# Reshaping a nanobody's contact surface on a DUF192 domain-containing protein

## The starting design and how it sits

The target is a DUF192 domain-containing protein from Syntrophothermus; the sequence shown may be one domain of it. The binder is a nanobody, a single antibody domain that makes contact mostly through three loops, CDR1 to CDR3. Residues are numbered sequentially along each chain, not by an antibody scheme.

Target sequence: MLVINLTRNQVLAERAVYAGTFWSRFRGWMGKKTAEFGEALLLDPCRSVHTFWMRFPIDVVFVSADGLVVHVIEKMEPFRFSPVVRRAKLVIELPPGVVSRTGTRAGDRLMLQNSGGIFL

Starting nanobody sequence: EVQLVESGGGLVQPGGSLRLSCAASGGTGRVPEWGWFRQAPGKEREFVAAINLVGGLTAYADSVKGRFTISADNSKNTAYLQMNSLKPEDTAVYYCAKLDPHRVGDWGQGTLVTVSS

Folding the sequences together gives this model.
Amino acid sequence: MLVINLTRNQVLAERAVYAGTFWSRFRGWMGKKTAEFGEALLLDPCRSVHTFWMRFPIDVVFVSADGLVVHVIEKMEPFRFSPVVRRAKLVIELPPGVVSRTGTRAGDRLMLQNSGGIFL
Amino acid sequence: EVQLVESGGGLVQPGGSLRLSCAASGGTGRVPEWGWFRQAPGKEREFVAAINLVGGLTAYADSVKGRFTISADNSKNTAYLQMNSLKPEDTAVYYCAKLDPHRVGDWGQGTLVTVSS
């Protein structure tokens, strides 16, 4: 799945993995020592995240139902939890530094696309 | 959807102990990961302790390390927080939460702990 920041004309991820309403479909990044640029984890529905048991920091992007970035956390350290972001429908977890490199911030519009078409 | 009910809060003197419980019901199975959080009046909710039953891992906030112990009983779908050597700064409403990988899920209603000399 492809994640694009339309406002910035920047690709956030080429290989995003969708986690639906059931966390059991997806192991996440726990136990990994790093994540590669181009990877992402999509948590849906999700309005609050944690990094317990993680081994590396992540960038976190909170997205509304219509694809608007509503909140960003850069380099969220392991063993932290986020506030509840009430306007969020889904969260995108990215390797650290992707938000900074792309200039992604609240108010930006994203597009999520798979081989079957536009997801958001 | 899981319903969480905390209990065991109360008034205790500094240096005292309390044991909090959090019972889960209404879910589709055992809760694999639990968190305890607290919120003092006028402050934001903060992390206290977490347990991951799959990996046998525990974590604690620095402010409670060595004094608090998180545990869980899988047969009762219940988590516990043993609080020893309590201090006035431990006064807060204590919440449990069901944790999923990466996601903070359901919350309990809270139980008040007051540590007063």

Every verdict on binding below comes from a computed interface score, and the structures are modelled too; nothing here was measured.

In the starting model, the nanobody covers an aromatic patch on the target and runs along a neighboring strand. E33 in CDR1 and A50, N52, L57 and A59 in CDR2 all lie against the target's W53. Framework residues F37 and F47 meet the target's F52 and F81. In CDR3, L99 sits on H50 and F52, while D100 makes a backbone hydrogen bond to H50. H102 lies among G28, W29, L41, L43, M54 and E93, with side-chain hydrogen bonds to E93 and to the backbone of W29. R103 rests on C46, and V104 lines S48, V49 and H50. The backbones of H102 and V104 also pair with those of H50 and S48.

Each step below makes its replacements in the baseline, the best design so far. Try to answer each question before reading on.

## Step 1: P32Y + E33Q + A59L + P101G

What happens to the starting design when P32Y and E33Q enter CDR1, A59L enters CDR2 and P101G enters CDR3?

Prediction: computed binding goes up, and all four replacements join the baseline. P32 had no steady target contact, whereas Y32 reaches F22 and F26. Q33 keeps E33's place against W53 and adds F26. L59 trades W53 for F52 and still touches F79. The backbone hydrogen bond to H50 passes from D100 to G101, and R103's side chain gains one to the backbone of P45. One plausible contribution is that neutral Q33 suits the aromatic W53 better than a charged residue does, but the four changes are not separated.

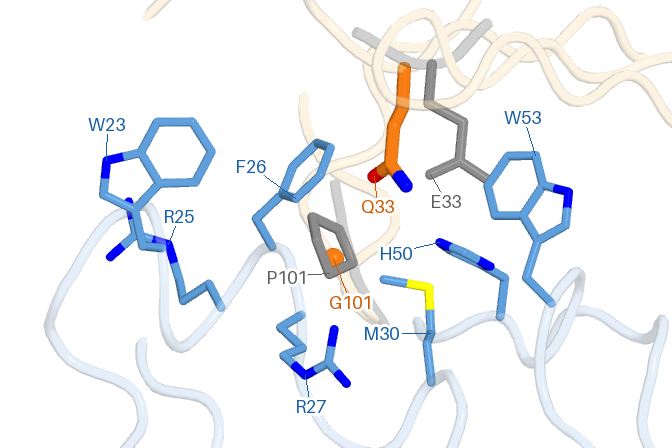
Close-up of P101G and E33Q, with the old side chains gray, the new ones orange and target residues W23, R25, F26, R27, M30, H50 and W53 blue. Throughout, dashed lines are the polar contacts of just the one model drawn; the description keeps to bonds found in a majority of the models.

## Step 2: L57Y + L59N + L99D + D100E

Can the baseline take L57Y and L59N in CDR2 together with L99D and D100E in CDR3?

Prediction: strongly deleterious, so the baseline stays. In it, L57 covers W53, L59 covers F52 and F79, L99 nestles among H50, F52 and W53, and D100 forms a salt bridge with R25. The variant's pose is too uncertain to read new contacts from. L99D probably hurts by putting a negative charge where a greasy side chain met aromatic rings, though its share of the loss is unknown.

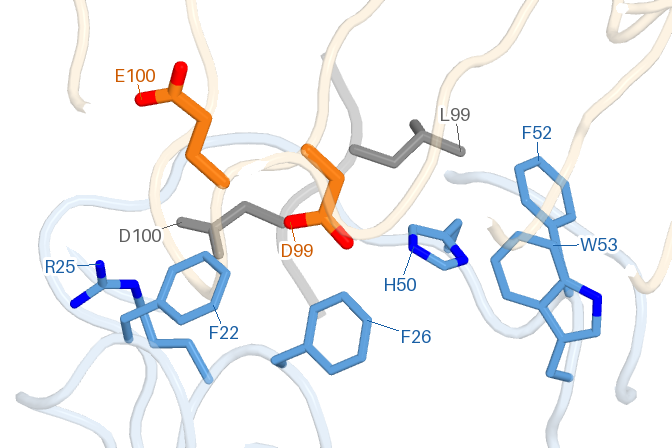
Close-up of L99D and D100E, the variant laid onto the earlier design's pose, with target residues F22, R25, F26, H50, F52 and W53.

## Step 3: D100E + H102S

How does the baseline respond when two neighbors in CDR3 change, D100E and H102S?

Prediction: neutral, with computed binding about level, so the baseline is kept. E100 holds the salt bridge with R25 and also reaches F22. S102 gives up H102's contacts with G28, W29 and M54, including the hydrogen bond to W29's backbone, but keeps its backbone pairing with H50 and its hydrogen bond to E93. Perhaps the retained charge at 100 and the retained polar group at 102 preserve what matters most here.

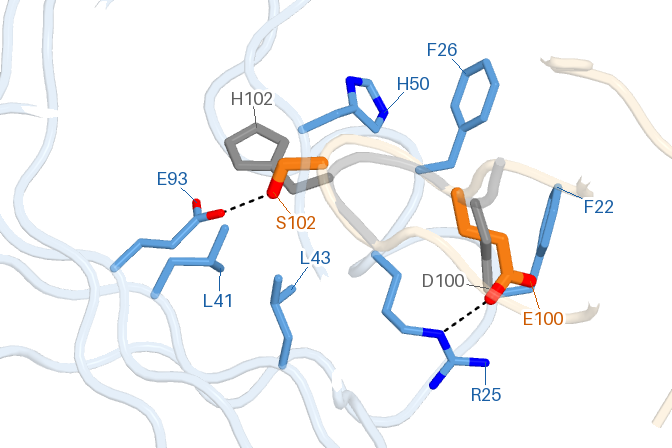
Close-up of H102S and D100E, with target residues F22, R25, F26, L41, L43, H50 and E93.

## Step 4: Q33M + L59F + D100E + V104Y

What do Q33M in CDR1, L59F in CDR2, and D100E and V104Y in CDR3 do together?

Prediction: the variant underperforms the baseline in silico by a wide margin and is dropped. The baseline has Q33 on F26 and W53, L59 on F52 and F79, D100 paired with R25, and V104 against S48, V49 and H50. No trustworthy placement emerges for the variant, so its own contacts are unknown. Tyrosine is much larger than valine and may not fit beside that strand, but three other changes came with it.

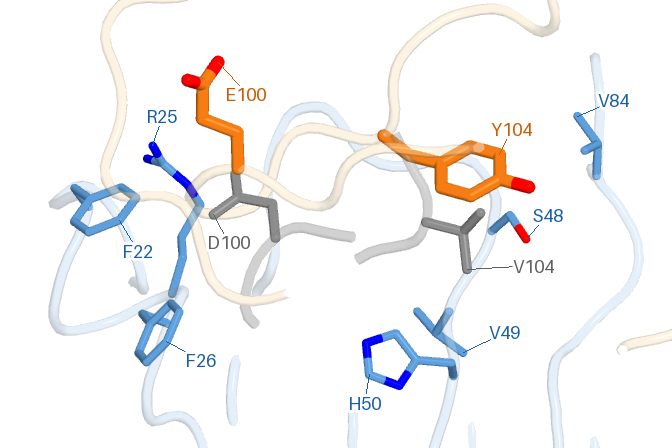
Close-up of V104Y and D100E, the variant laid onto the earlier design's pose, with target residues F22, R25, F26, S48, V49, H50 and V84.

## Step 5: D100Y + V104A

Two CDR3 replacements, D100Y and V104A: does the baseline gain or lose?

Prediction: a large loss, and the baseline is unchanged. D100 had its salt bridge with R25, and V104 its contacts with S48, V49 and H50. The model cannot place this variant reliably either. Alanine is smaller than valine and likely covers less of the strand, though D100Y may be just as much to blame.

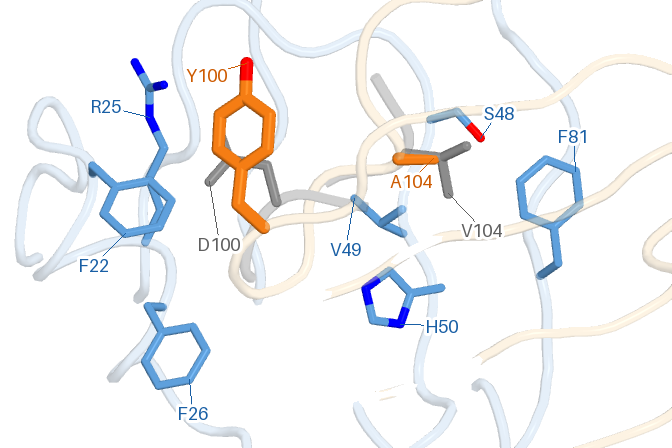
Close-up of V104A and D100Y, with target residues F22, R25, F26, S48, V49, H50 and F81.

## Step 6: T28L + L57G

What follows from T28L in CDR1 and L57G in CDR2?

Prediction: beneficial. The variant outperforms the baseline in silico, and both replacements are carried forward. Position 28 has no steady target contact before or after. L57 lay against W53, while G57 only grazes it; L59 now reaches W53 instead. D100 loses its salt bridge with R25, yet computed binding still rises. Glycine's small size may make room for L59 at W53, although T28L was never tested apart from it.

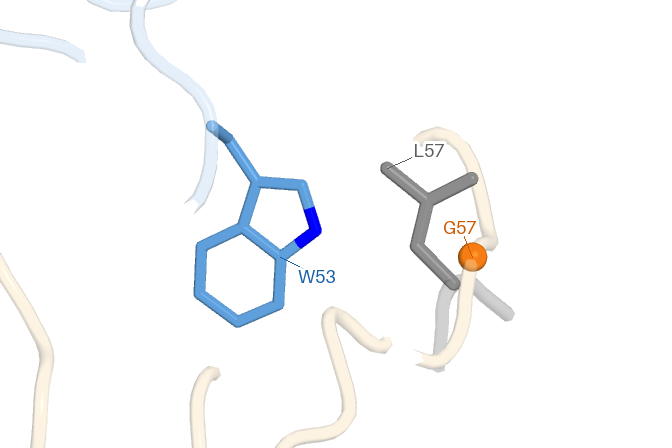
Close-up of L57G, with target residue W53.

## Step 7: L99K + R103G

How does the new baseline cope with L99K and R103G in CDR3?

Prediction: computed binding goes down sharply, so neither change is kept. L99 rests among H50, F52 and W53 and makes a backbone hydrogen bond to H50. R103 lies on C46 and bonds through its side chain to the backbone of P45, despite sitting near the like-charged R25. The variant has no dependable pose. A positive charge in L99's greasy surroundings is a likely problem, but losing the arginine side chain could matter too.

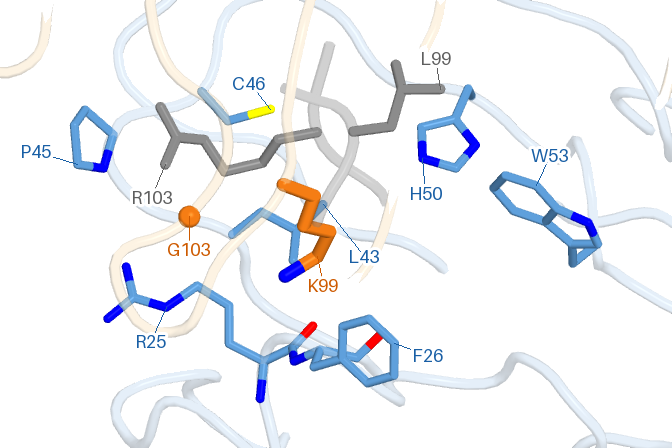
Close-up of L99K and R103G, the variant laid onto the earlier design's pose, with target residues R25, F26, L43, P45, C46, H50 and W53.

## Step 8: A50R + G101A

Does the baseline tolerate A50R in CDR2 with G101A in CDR3?

Prediction: strongly deleterious; the baseline stands. A50 is a small residue against W53, and G101 pairs backbone to backbone with R25. What replaces those contacts cannot be said, because the modelled pose is unreliable. Arginine is far bulkier than alanine and carries a charge, which probably suits this close aromatic contact badly. G101A is not ruled out as a cause.

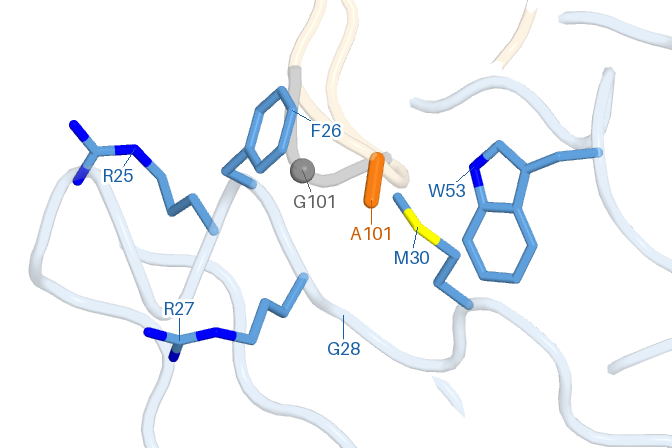
Close-up of G101A, with target residues R25, F26, R27, G28, M30 and W53.

## Step 9: Y32L + G57I

What if CDR1 takes Y32L while CDR2 takes G57I?

Prediction: a large loss, so Y32 and G57 remain. The contacts do not explain it. L32 touches the same F22 and F26 as Y32 did, I57 makes fuller contact with W53 than glycine, and D100 even regains its salt bridge with R25. More contact on paper does not guarantee a better computed result.

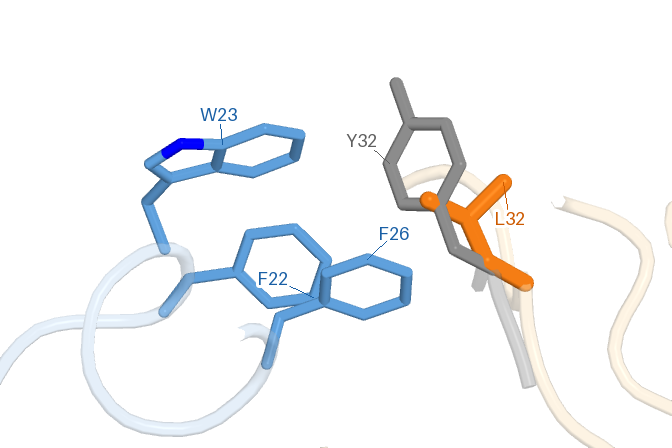
Close-up of Y32L, with target residues F22, W23 and F26.

## Step 10: H102I + V104F

In CDR3, how do H102I and V104F fare against the baseline?

Prediction: the pair underperforms heavily in silico and is discarded. H102 is tied to E93 and to W29's backbone through its side chain, and V104 lines S48, V49 and H50. The variant's position is not predicted with confidence. Isoleucine has no polar group to hydrogen-bond with E93, something S102 could still do in step 3. The bulkier F104 may add to the harm.

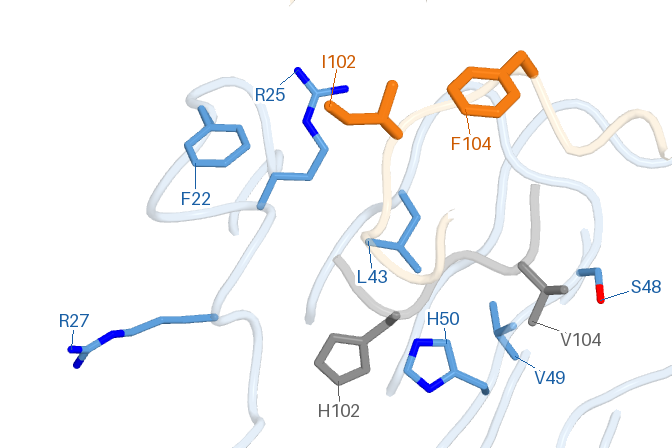
Close-up of H102I and V104F, the variant laid onto the earlier design's pose, with target residues F22, R25, R27, L43, S48, V49 and H50.

## Step 11: L99F + V104D

Is there anything to gain from L99F and V104D in CDR3?

Prediction: no; computed binding falls far below the baseline, which is retained. L99 fills a spot among H50, F52 and W53, and V104 one along S48, V49 and H50. The variant leaves no clear pose to compare. Aspartate probably fails at 104 because it puts a charge where a greasy side chain sat. Whether L99F alone would do harm is open.

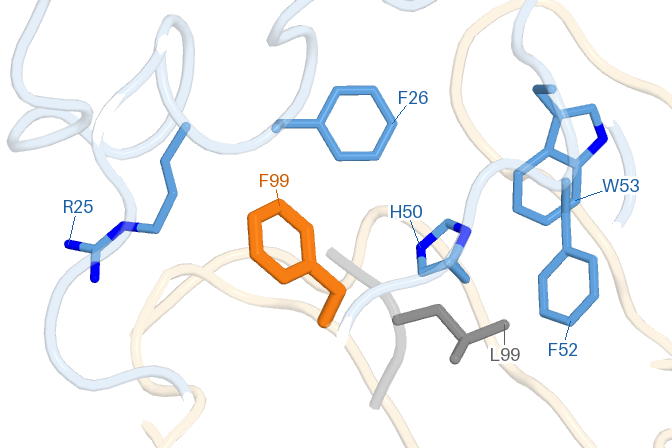
Close-up of L99F, the variant laid onto the earlier design's pose, with target residues R25, F26, H50, F52 and W53.

## Step 12: G57F + D100G + R103G

How does the baseline fare with G57F in CDR2 plus D100G and R103G in CDR3?

Prediction: strongly deleterious, and nothing is carried forward. G57 and D100 make only marginal contact in the baseline, with W53 and with R25 and F26 respectively. R103 does more, through C46 and the backbone of P45. Again the variant's pose is unclear. Glycine has no side chain with which to replace arginine's contacts, a probable but unisolated part of the loss.

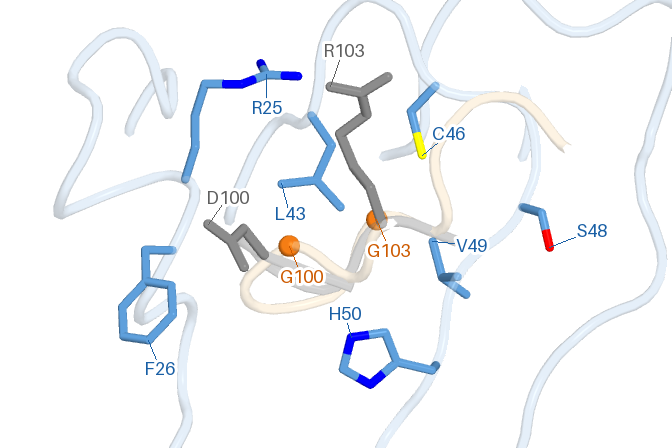
Close-up of R103G and D100G, with target residues R25, F26, L43, C46, S48, V49 and H50.

## Step 13: Y32F + L59I + D100E + R103L

Four mostly conservative changes, Y32F in CDR1, L59I in CDR2, and D100E and R103L in CDR3: which way does the baseline move?

Prediction: far down, so the baseline stays put. Yet many contacts survive. F32 still meets F22 and F26, and I59 still meets F52, W53 and F79. E100 gains F22 and a salt bridge with R25, and G56 gains a backbone hydrogen bond to W53. L103 touches R25, L43 and C46 but, being nonpolar, cannot keep arginine's side-chain hydrogen bond to P45's backbone. That may contribute, though it hardly accounts for so large a drop.

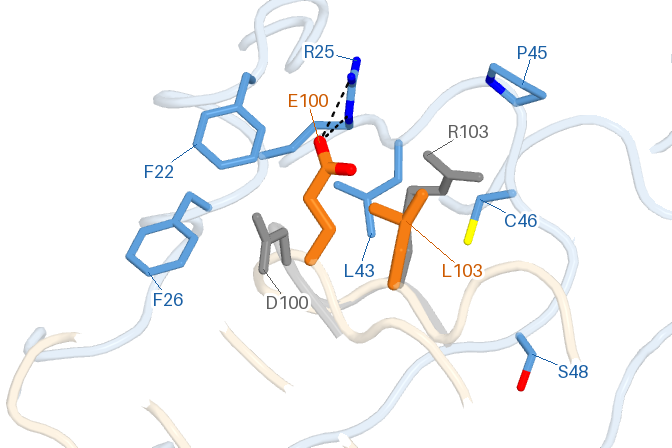
Close-up of R103L and D100E, with target residues F22, R25, F26, L43, P45, C46 and S48.

## Step 14: N52Y + L59M + D100V + R103H

What do N52Y and L59M in CDR2 do alongside D100V and R103H in CDR3?

Prediction: a large loss; all four are rejected. The baseline's N52 sits on W53, L59 on F52, W53 and F79, D100 at the edge of R25 and F26, and R103 on C46 with its bond to P45. The variant cannot be placed with any certainty. Histidine is shorter than arginine and may not recover its contacts, but with four changes the cause stays unresolved.

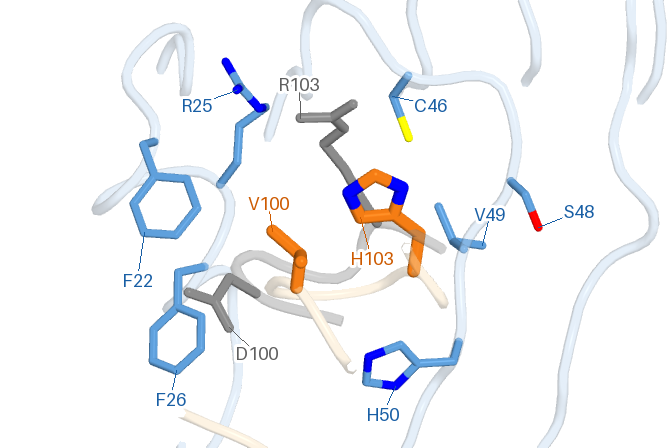
Close-up of R103H and D100V, with target residues F22, R25, F26, C46, S48, V49 and H50.

## Step 15: L99A + G101K

Can CDR3 accept L99A and G101K?

Prediction: computed binding goes down by a wide margin, leaving the baseline as it was. A99 keeps the backbone hydrogen bond to H50 but loses leucine's side-chain contacts with H50, F52 and W53. K101 lies against R25 in place of G101's backbone pairing. Nearby, F37 loses F52, and A50 shifts from W53 to F52. Alanine is probably too small to fill leucine's place, while two positive charges meeting at 101 may hurt as well.

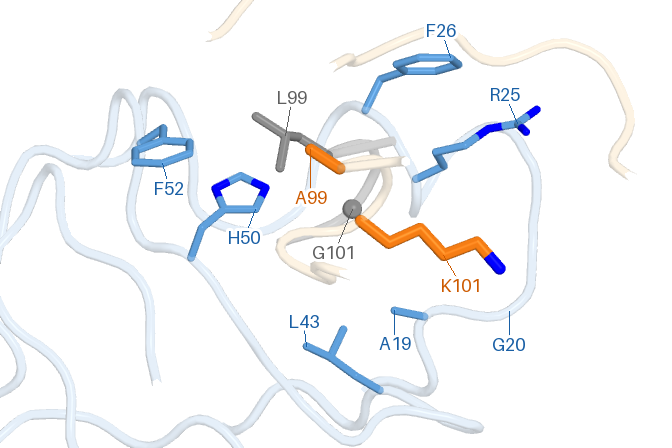
Close-up of G101K and L99A, with target residues A19, G20, R25, F26, L43, H50 and F52.

## Step 16: L59I + L99Y

What becomes of the baseline with L59I in CDR2 and L99Y in CDR3?

Prediction: strongly deleterious; both leucines stay. L59 covers F52, W53 and F79, and L99 covers H50, F52 and W53. This variant yields no firm pose. Isoleucine matches leucine in size and greasiness and kept the same contacts in step 13, so suspicion leans toward the bulkier, more polar Y99, without proof.

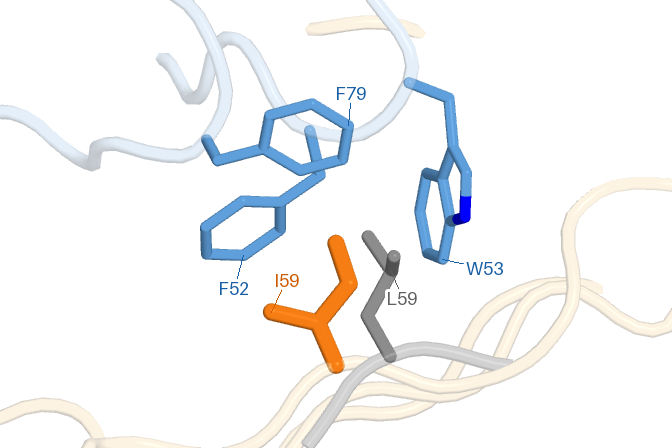
Close-up of L59I, with target residues F52, W53 and F79.

## Step 17: G57F + D100I

Do G57F in CDR2 and D100I in CDR3 help or hurt?

Prediction: they hurt badly in silico, and the baseline holds. The visible changes are modest. F57 only skims W53, just as glycine did, I100 stays near R25 but leaves F26, and L99 loses W53. Weakened contact at L99 fits the direction of the result, but not clearly its size.

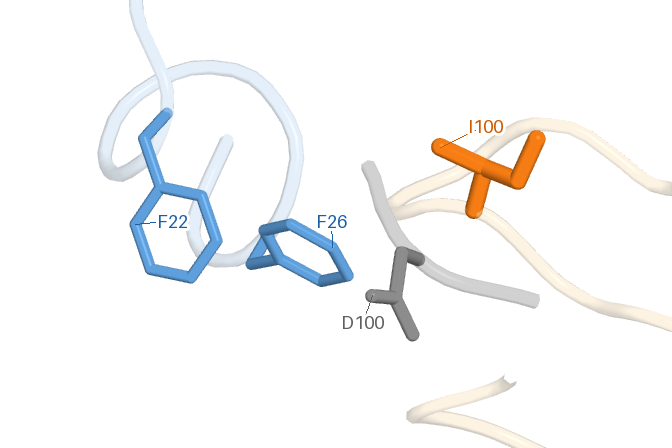
Close-up of D100I, with target residues F22 and F26.

## Step 18: L59A + D100S + H102T

How does the baseline change with L59A in CDR2 and with D100S and H102T in CDR3?

Prediction: a gain, so all three replacements enter the baseline. A59 merely brushes F52, giving up most of L59's contact. S100 gains a side-chain hydrogen bond to the backbone of W23. T102 leaves G28, W29 and L41 but keeps M54, the hydrogen bond to E93 and the backbone pairing with H50. Y32 moves from F22 and F26 to S24 and R25, hydrogen-bonding to R25, and Q33 leaves F26. Small polar side chains at 100 and 102 may explain part of the gain, since both form hydrogen bonds.

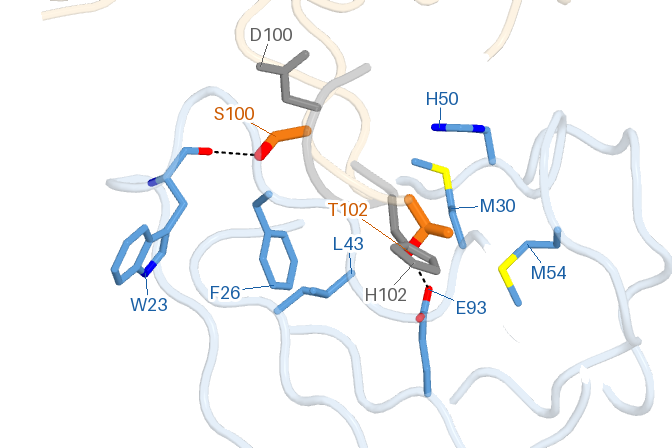
Close-up of H102T and D100S, with target residues W23, F26, M30, L43, H50, M54 and E93.

## The best design

The last baseline is the overall best, and it is predicted to bind far better than the starting design. It carries T28L, P32Y, E33Q, L57G, D100S, P101G and H102T; position 59 is back to its original alanine.

Final nanobody sequence: EVQLVESGGGLVQPGGSLRLSCAASGGLGRVYQWGWFRQAPGKEREFVAAINLVGGGTAYADSVKGRFTISADNSKNTAYLQMNSLKPEDTAVYYCAKLSGTRVGDWGQGTLVTVSS

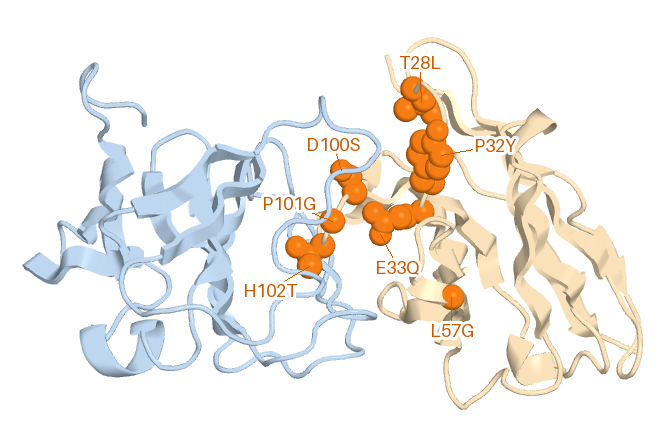
The whole final complex, with the target pale blue, the binder pale orange and the side chains that differ from the start shown as orange spheres.

## What this target wants from a binder

The predictions favor a greasy, well-fitted center. L99 sits among the target's H50, F52 and W53, and V104 lies along S48, V49 and H50. Every replacement tried at either position, whether larger, smaller or charged, came in a set that lost heavily. Keep leucine and valine there. F37 and F47 support the same patch from the framework but were never varied.

At 102, the best choice seen is a small side chain that can hydrogen-bond to the target's E93. Threonine was in a winning set and serine in a neutral one, while greasy isoleucine was in a losing one. R103 is also worth keeping: glycine, leucine and histidine all appeared in losing sets.

At 100, small, polar serine is favored. A salt bridge with the target's R25 is not essential, since computed binding rose when it was lost and fell in some sets that restored it. At 101, glycine is favored over proline, alanine and lysine.

Around W53, small residues do well: A50 and G57 outlast every larger replacement tried. Position 59 is less clear, because leucine and alanine each arrived in a winning set. In CDR1, Y32 outlasts leucine and phenylalanine, although contacts do not show why.

What to avoid, then, is charge in the greasy center, bulk at 50, 57 and 104, and loss of the polar link to E93. These lessons carry a shared doubt: replacements always came in groups, so no single position's effect is proven, even computationally.